Target, a PIN domain-containing protein: MSGRPIIYWDSCAFLALLKGEAVHGPDAAAALRSQAGAFDRGEIVLATSTVAIGEVIAANLGDAVEEAFELMIRRRNFQPFTVTESIARDAARLRSHCYKRLKASSPGEPYLLTMPDAIHVATAMRAGADVLVTLDTDNKTVKTNRRELGMTQVSKCYPVPDLRSVRIEAPALGLPGTDLIG

Starting design, a 67-residue minibinder: ERELEREEEEVERRLRRLNRELRRILAALRRDIDGQDYLYNIFQLIYEIYQLEEMLRRLRRRRRRRR

This is the structural model for those sequences.
């Protein structure tokens, strides 16, 4: 059994790091950089869905940034997961469970976990991740009037039958892999 | 004014320096040199470059608005 934390990043965590953004505050940006450093040193396993790899490549961020990303994903402690039928079925089960749980706890129409977010959470569960790191924290109503559940809000629906719970957090100092260098 | 021009030139000089350093570290990482925190340093440089580019955009907007 490894001893290394398994940290799952969704697409937005990769994109925030690669763009150099501090929209979510300098501490969140520093936490992501620290986890990248811990990954580089082999202190953590970095897991994600192949969906995130596709989304990062499709973002067209520029040659230097793309080279950095390509070097990152070639490391032996990088663990990409394909979206298998099992993961897709887990994601659908998770989405349905959250809807039913939230509907039961409130008379209004609940926020829905989107299938892309459900795939990330289900993938993190299957990867055995110690934490899923995401910037998707707030429930929101998008322009098409769909009410979307923030990914960190999924933990309100735990336990989910037959699925392993995963800790879901915004990037923050204090998470595994965020010790400062030196 | 001349003060804004000097500020813009200074930011441009810092950007050139940081981009050179980024290229140097990427080359070192490509060579798989052991025991270094290359990814942390690369992403720290990307972050600093983004901040300077934002500053440069703001300075250029201020200069376009002046009389």
């Amino acid at each position: 059994m490894s001893g290394r934390p398994i940290i799952y990043w969704d697409s937005c965590a990769f994109l925030a790091l690669l763009k150099g953004e501090a929209v979510h505050g300098p501490d969140a940006a520093a936490a992501l950089r620290s986890q990248a450093g811990a990954f580089d040193r082999g202190e953590i396993v970095l897991a994600t869905s192949t969906v995130a790899i596709g989304e990062v490549i499709a973002a067209n961020l520029g040659d230097a940034v793309e080279e950095a990303f390509e070097l990152m994903i070639r490391r032996r402690n990088f663990q990409p997961f394909t979206v298998t039928e099992s993961i897709a079925r887990d994601a659908a089960r998770l989405r349905s469970h959250c809807y039913k749980r939230l509907k039961a706890s409130s008379p209004g129409e609940p926020y829905l976990l989107t299938m892309p977010d459900a795939i990330h959470v289900a993938t993190a569960m299957r990867a055995g991740a110690d934490v899923l790191v995401t910037l998707d924290t707030d429930n929101k109503t998008v322009k098409t009037n769909r009410r979307e559940l923030g990914m960190t809000q999924v933990s309100k629906c735990y336990p989910v039958p037959d699925l392993r719970s995963v800790r879901i957090e915004a990037p923050a100092l204090g998470l595994p892999g965020t010790d400062l260098i030196g | 004014e001349r003060e804004l021009e000097r500020e813009e030139e200074e930011v441009e000089r810092r950007l050139r320096r940081l981009n050179r350093e980024l290229r140097r570290i990427l080359a070192a990482l490509r060579r798989d040199i052991d025991g270094q925190d290359y990814l942390y340093n690369i992403f720290q440089l990307i972050y600093e470059i983004y901040q300077l580019e934002e500053m440069l955009r703001r300075l250029r907007r201020r200069r376009r608005r002046r009389r």

The binder meets the target with two helices and the loop between them. Its first helix lies along the target helix bearing A64, E67, A68 and L71. The loop approaches target D40 and R41, and the second helix runs from target F39, past A36, R33, L17 and L18, to the target loop at G20 and E21. No experiment stands behind the structures or binding outcomes here; all are computed predictions. Each mutant is built on the baseline, the best design up to that point, and compared with it. Mutations always refer to the binder.

The first mutant combines R30L and F43L. Binder R30, on the first helix, forms a salt bridge with target E67. Binder F43, on the second, sits among target L17, L18, R33, A36, A68 and M72. Predicted binding is reduced, and the binder no longer settles into a reliable position. The pair removes both a charge interaction and an aromatic ring from a largely hydrophobic pocket, and this mutant cannot separate their effects.

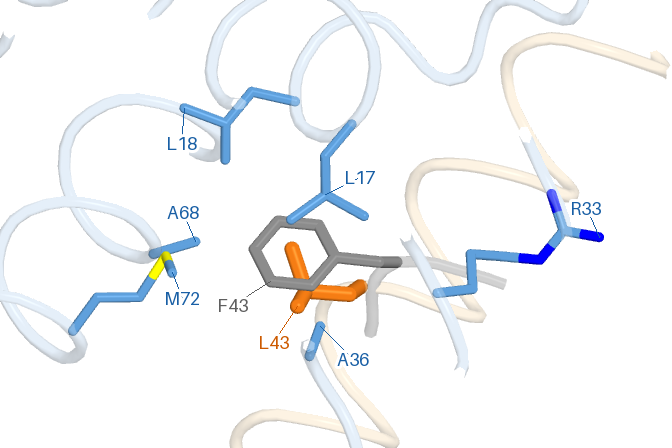
F43L near target L17, L18, A36 and M72, with the old side chain in gray, the new one in orange and target residues in blue. Throughout, dashed lines are the polar contacts of just the one model drawn; some don't hold up in repeat predictions, and the text doesn't count them.

R30H exchanges the arginine paired with target E67 for a shorter, mostly neutral side chain. Predicted binding is essentially unchanged, and the baseline stays. The histidine makes no consistent contact with the target, which suggests that the salt bridge is dispensable.

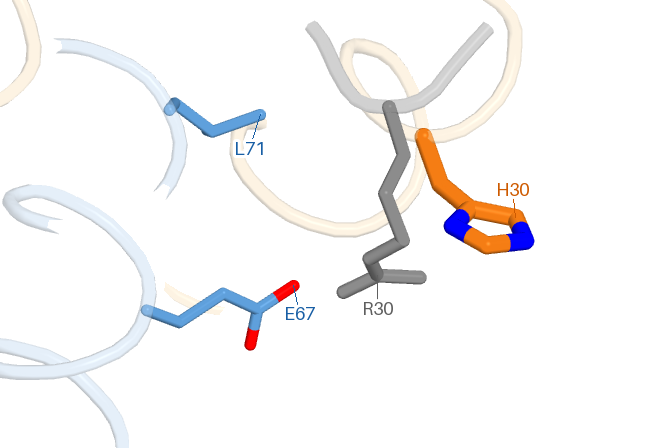
R30H with target E67 and L71.

R30E puts an acid in place of the same arginine, while Y40I replaces a second-helix tyrosine that lies against target R33. This mutant comes out behind in the prediction, with no dependable binding geometry. A glutamate facing target E67 could be repelled, and a β-branched isoleucine could fit poorly at the start of the helix, but neither is tested alone.

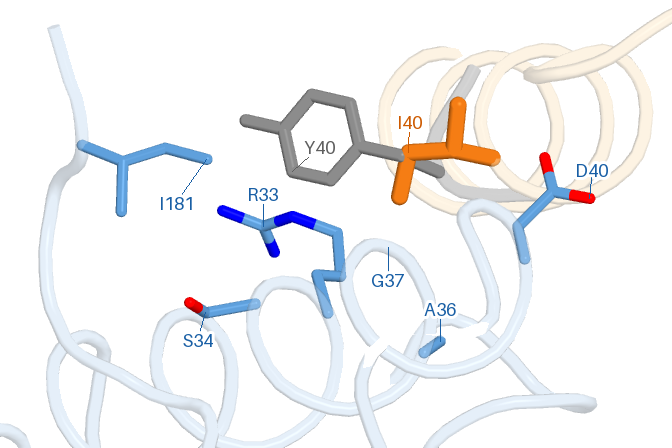
Y40I with target R33, S34, A36, G37 and D40.

Next come R30Q, again at the partner of target E67, and L39V. Binder L39, near the start of the second helix, rests on target F39 and D40 and makes a backbone hydrogen bond to D40. The combination is expected to reduce affinity, and its placement on the target is uncertain. Since histidine is tolerated at binder position 30, suspicion falls on the valine, which is shorter than leucine and less at home in a helix. Glutamine may nevertheless share the blame.

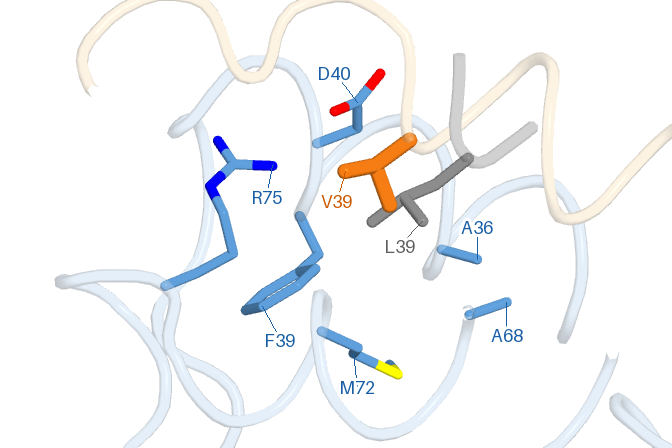
L39V among target A36, F39, D40 and M72.

F43I replaces the ring that sits between target L17, L18, A36 and M72 with a branched aliphatic side chain. The result is a predicted loss, and no convincing complex forms in the model. Isoleucine is also hydrophobic, so the pocket probably depends on the size and flat shape of phenylalanine as well.

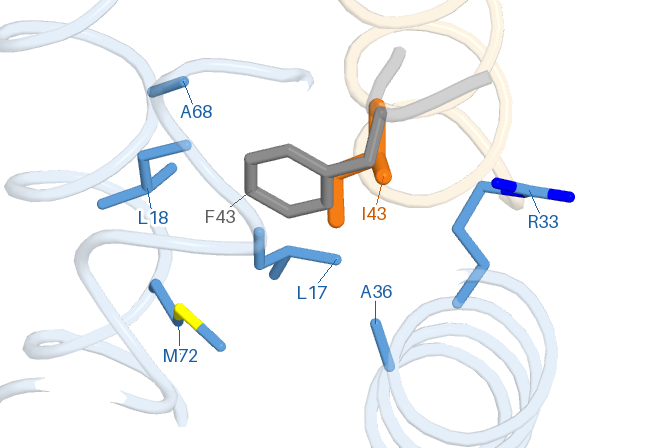
F43I among target L17, L18, R33, A36, A68 and M72.

F43Y adds a hydroxyl to that ring, and D37L accompanies it. Binder D37, in the loop, forms a salt bridge with target R41 but also lies near the like charge of target D40. Together the mutations are predicted to destabilize the complex, leaving the binder without a well-defined position. A hydroxyl may be costly to bury in this pocket, or leucine may suit the charged surroundings of the loop poorly.

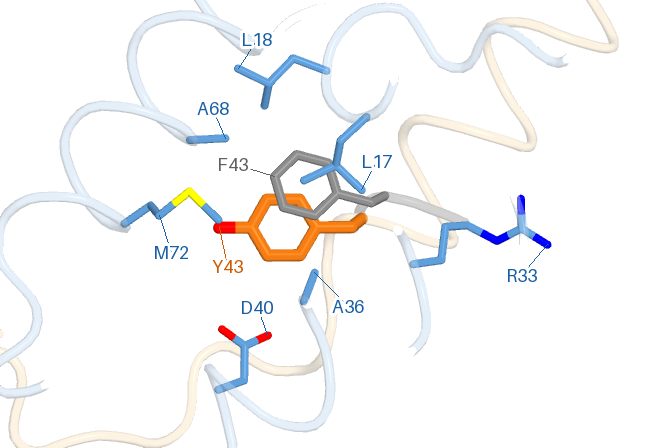
F43Y with target L17, L18, A36, D40 and M72.

Y38N changes a residue at the start of the second helix whose contact with target D40 is a backbone hydrogen bond. The prediction is about level with the baseline, which is retained. The asparagine only grazes target D40, but binder Y40 gains a backbone hydrogen bond to it, and binder L39 reaches target R75. The salt bridge from binder D37 to target R41 is among the contacts lost. The ring at position 38 seems to contribute little.

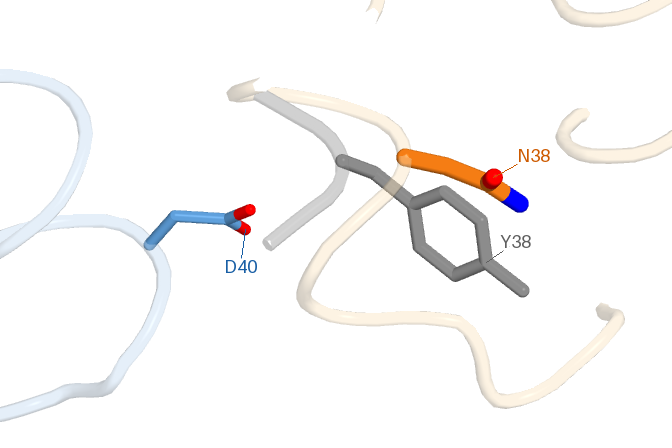
Y38N beside target D40.

Further along the second helix, Y50W enlarges an aromatic residue that lies against target G20 and E21. Predicted binding is reduced, and the model cannot place the binder with confidence. A plausible reading is that this target loop leaves too little room for the bulkier indole.

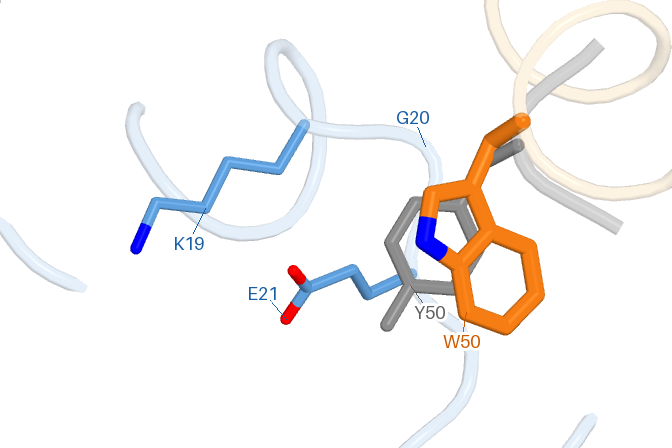
Y50W with target K19, G20 and E21.

F43L is now made alone, in the pocket lined by target L17, L18, A36 and M72. It falls behind in the prediction and yields no trustworthy pose. This mutation is therefore enough for a predicted loss without the R30L of the first mutant. Like isoleucine, leucine probably fills the space less well than the phenyl ring.

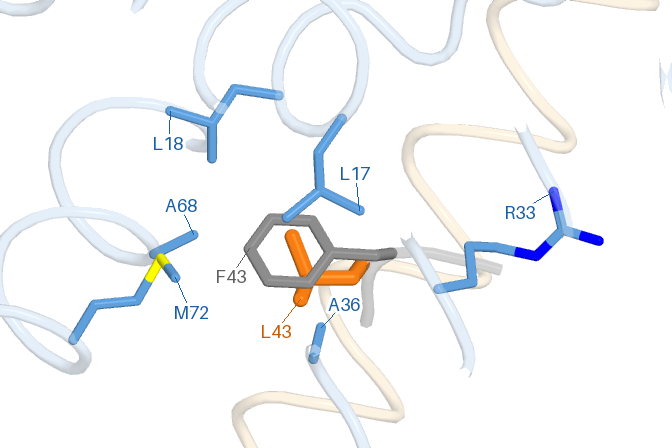
F43L among target L17, L18, R33, A36, A68 and M72.

On the first helix, L29F replaces a leucine that touches target L71. Predicted binding is improved, and this mutant becomes the baseline. The phenylalanine keeps the contact with L71 and extends to target R75. Binder R30 and I33 also come against target L71, and I33 makes a backbone hydrogen bond to target R75. Some contacts drop out, including the salt bridge from binder D37 and that of binder F43 with target A68. The larger ring likely covers more of the nonpolar surface offered by L71 and the stem of R75, helping to seat the adjoining binder loop.

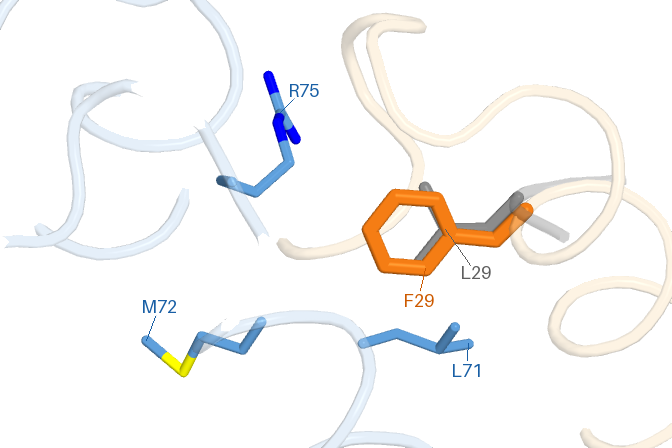
L29F with target L71, M72 and R75.

D37P and Y38H alter the junction of the loop and the second helix. Both original residues make backbone hydrogen bonds to target D40, and binder D37 also holds its negative charge close to it. There is no clear change in predicted binding, so neither mutation is kept. The proline lies against target D40 and R41, the histidine retains the backbone bond, and binder D34 gains a hydrogen bond to the backbone of target R76. Relief of charge repulsion may be offset by losing the backbone bond at position 37 and contacts such as binder Q36 with target R41.

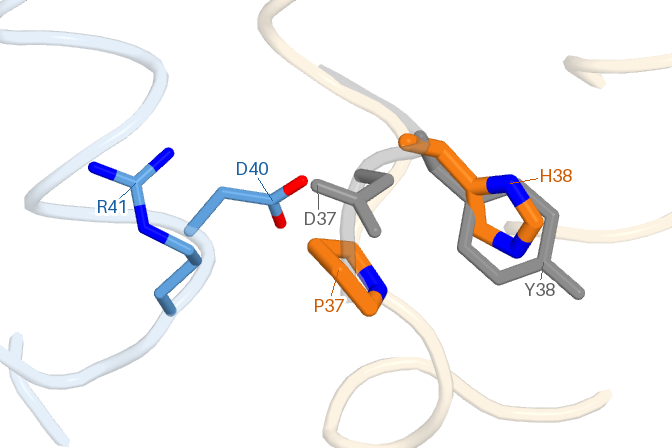
D37P and Y38H with target D40 and R41.

Y50N puts a small polar residue where the tyrosine meets target G20 and E21. It is expected to enhance affinity and joins L29F in the baseline. The asparagine stays against target G20 and forms a hydrogen bond to its backbone. Binder F43 regains target A68 and binder L39 reaches target A36, although binder R30 leaves target L71. Read alongside Y50W, this suggests that the exposed backbone of the target loop suits a compact hydrogen-bonding partner better than a large ring.

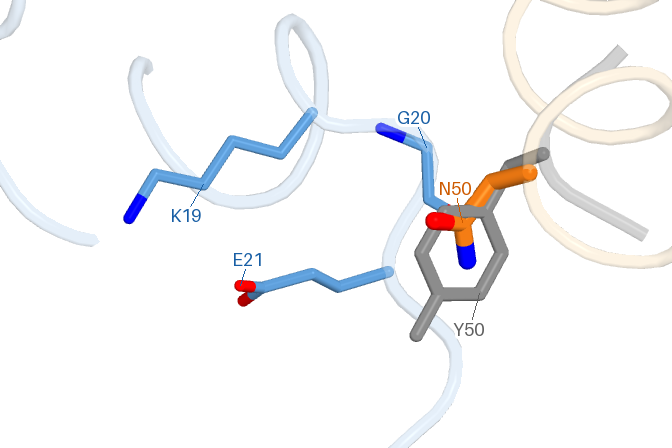
Y50N with target K19, G20 and E21.

Q36T and D37G are neighbors in the binder loop. In the current baseline, Q36 lies against target R41, while D37 makes a backbone hydrogen bond to target D40 and once again pairs with R41. The mutant comes out ahead in the prediction, and both mutations are carried forward. The threonine only brushes target D40 and R41, and the glycine keeps the backbone bond while giving up the salt bridge. Binder L26 now reaches target E67, binder I33 shifts its side-chain contact from target R75 to R74, and binder Y38 loses its backbone bond. Glycine may ease the turn while removing an acid near target D40, but the credit belongs to the pair.

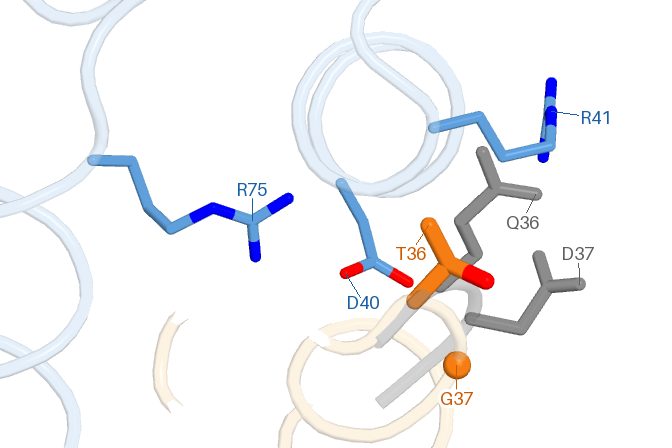
D37G and Q36T with target D40, R41 and R75.

D34E lengthens a loop residue that makes only glancing contact with target R75 and R76. The mutation is predicted to stabilize the complex and enters the baseline. The glutamate lies against target R76 and forms a hydrogen bond to its backbone. Binder R30 returns to target L71, binder I33 to target R75, and binder L39 gains a backbone hydrogen bond to target D40. The charge is the same and no salt bridge appears, so the extra reach is the likely advantage.

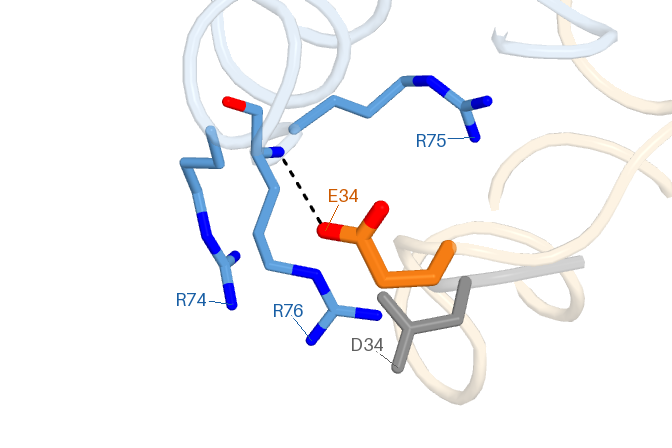
D34E with target R74, R75 and R76.

Y38L and Q44D both fall on the second helix. Binder Y38 now hardly contacts target D40, while binder Q44 forms a hydrogen bond with target R33. The outcome is a predicted loss, and both are dropped. The leucine remains at the margin, the aspartate forms a salt bridge with target R33, and binder Q51 gains a hydrogen bond to the backbone of target G20. These contacts do not explain the result. Aspartate's poor helix propensity could matter, though the leucine cannot be ruled out.

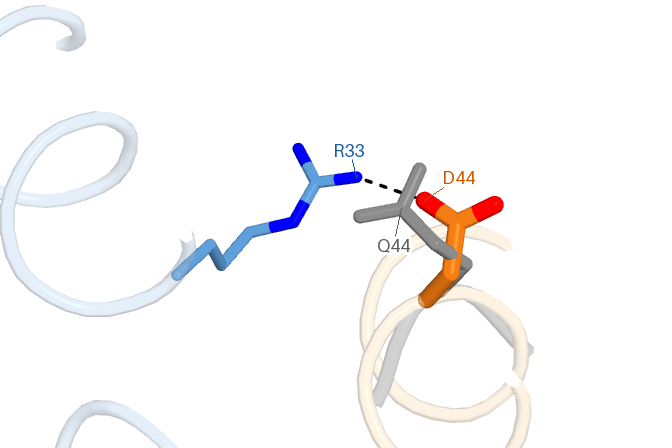
Q44D beside target R33.

Y40G removes a tyrosine side chain that, in this baseline, only skims target G37 and D40. Predicted binding is about the same, and the tyrosine stays. The glycine makes a backbone hydrogen bond to target D40, while binder L39 loses its own and binder Q44 loses its hydrogen bond with target R33. The ring appears dispensable here, and the backbone bonds may simply trade places.

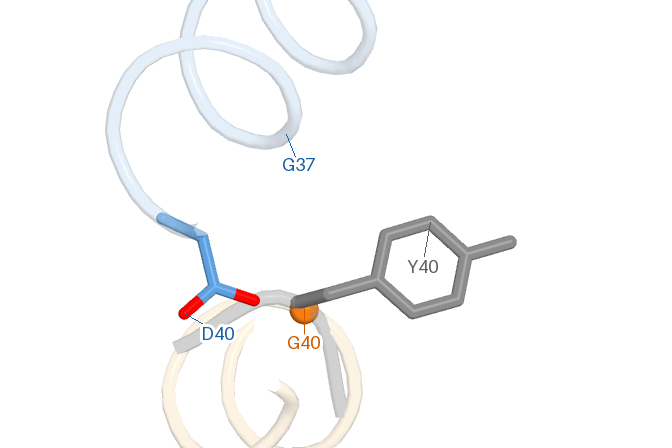
Y40G with target G37 and D40.

The best design overall is the D34E mutant, which also carries L29F, Q36T, D37G and Y50N. It comes out far ahead of the starting design in the prediction, and its interface is modelled with confidence.

Final design: ERELEREEEEVERRLRRLNRELRRILAAFRRDIEGTGYLYNIFQLIYEINQLEEMLRRLRRRRRRRR

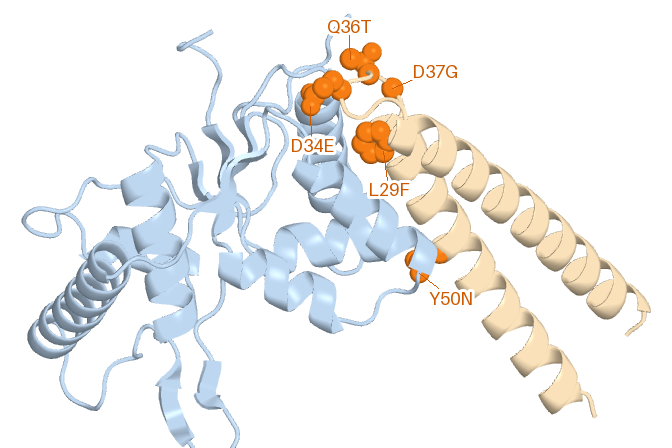
The whole final complex, with the target in pale blue, the binder in pale orange and the side chains that differ from the start as orange spheres.

For this target, the predictions favor a hydrophobic center with well-placed hydrogen bonds to the target backbone around it. Binder position 43 wants phenylalanine, which finally rests on target L17, A36 and M72, and position 29 favors phenylalanine over leucine against target L71 and R75. Binder L22, L26, I33, L39 and I46 complete the nonpolar face, though none is tested alone. In the binder loop, the predictions favor glutamate at 34 to reach target R76, and threonine with glycine at 36 and 37 beside target D40 and R41. Position 50 does best with a small polar side chain, asparagine, that bonds to the backbone of target G20.

Binder positions 30, 38 and 40 each accept at least one very different residue with little predicted effect. The predictions argue against leucine or isoleucine at 43 and tryptophan at 50, and less firmly against tyrosine at 43, valine at 39 and aspartate at 44, which appear only in combinations. Salt bridges are a poor guide at this site: the one to target E67 can go without a predicted cost, the one to R41 is lost in mutants that come out ahead, and a new one to R33 appears in a mutant that falls behind.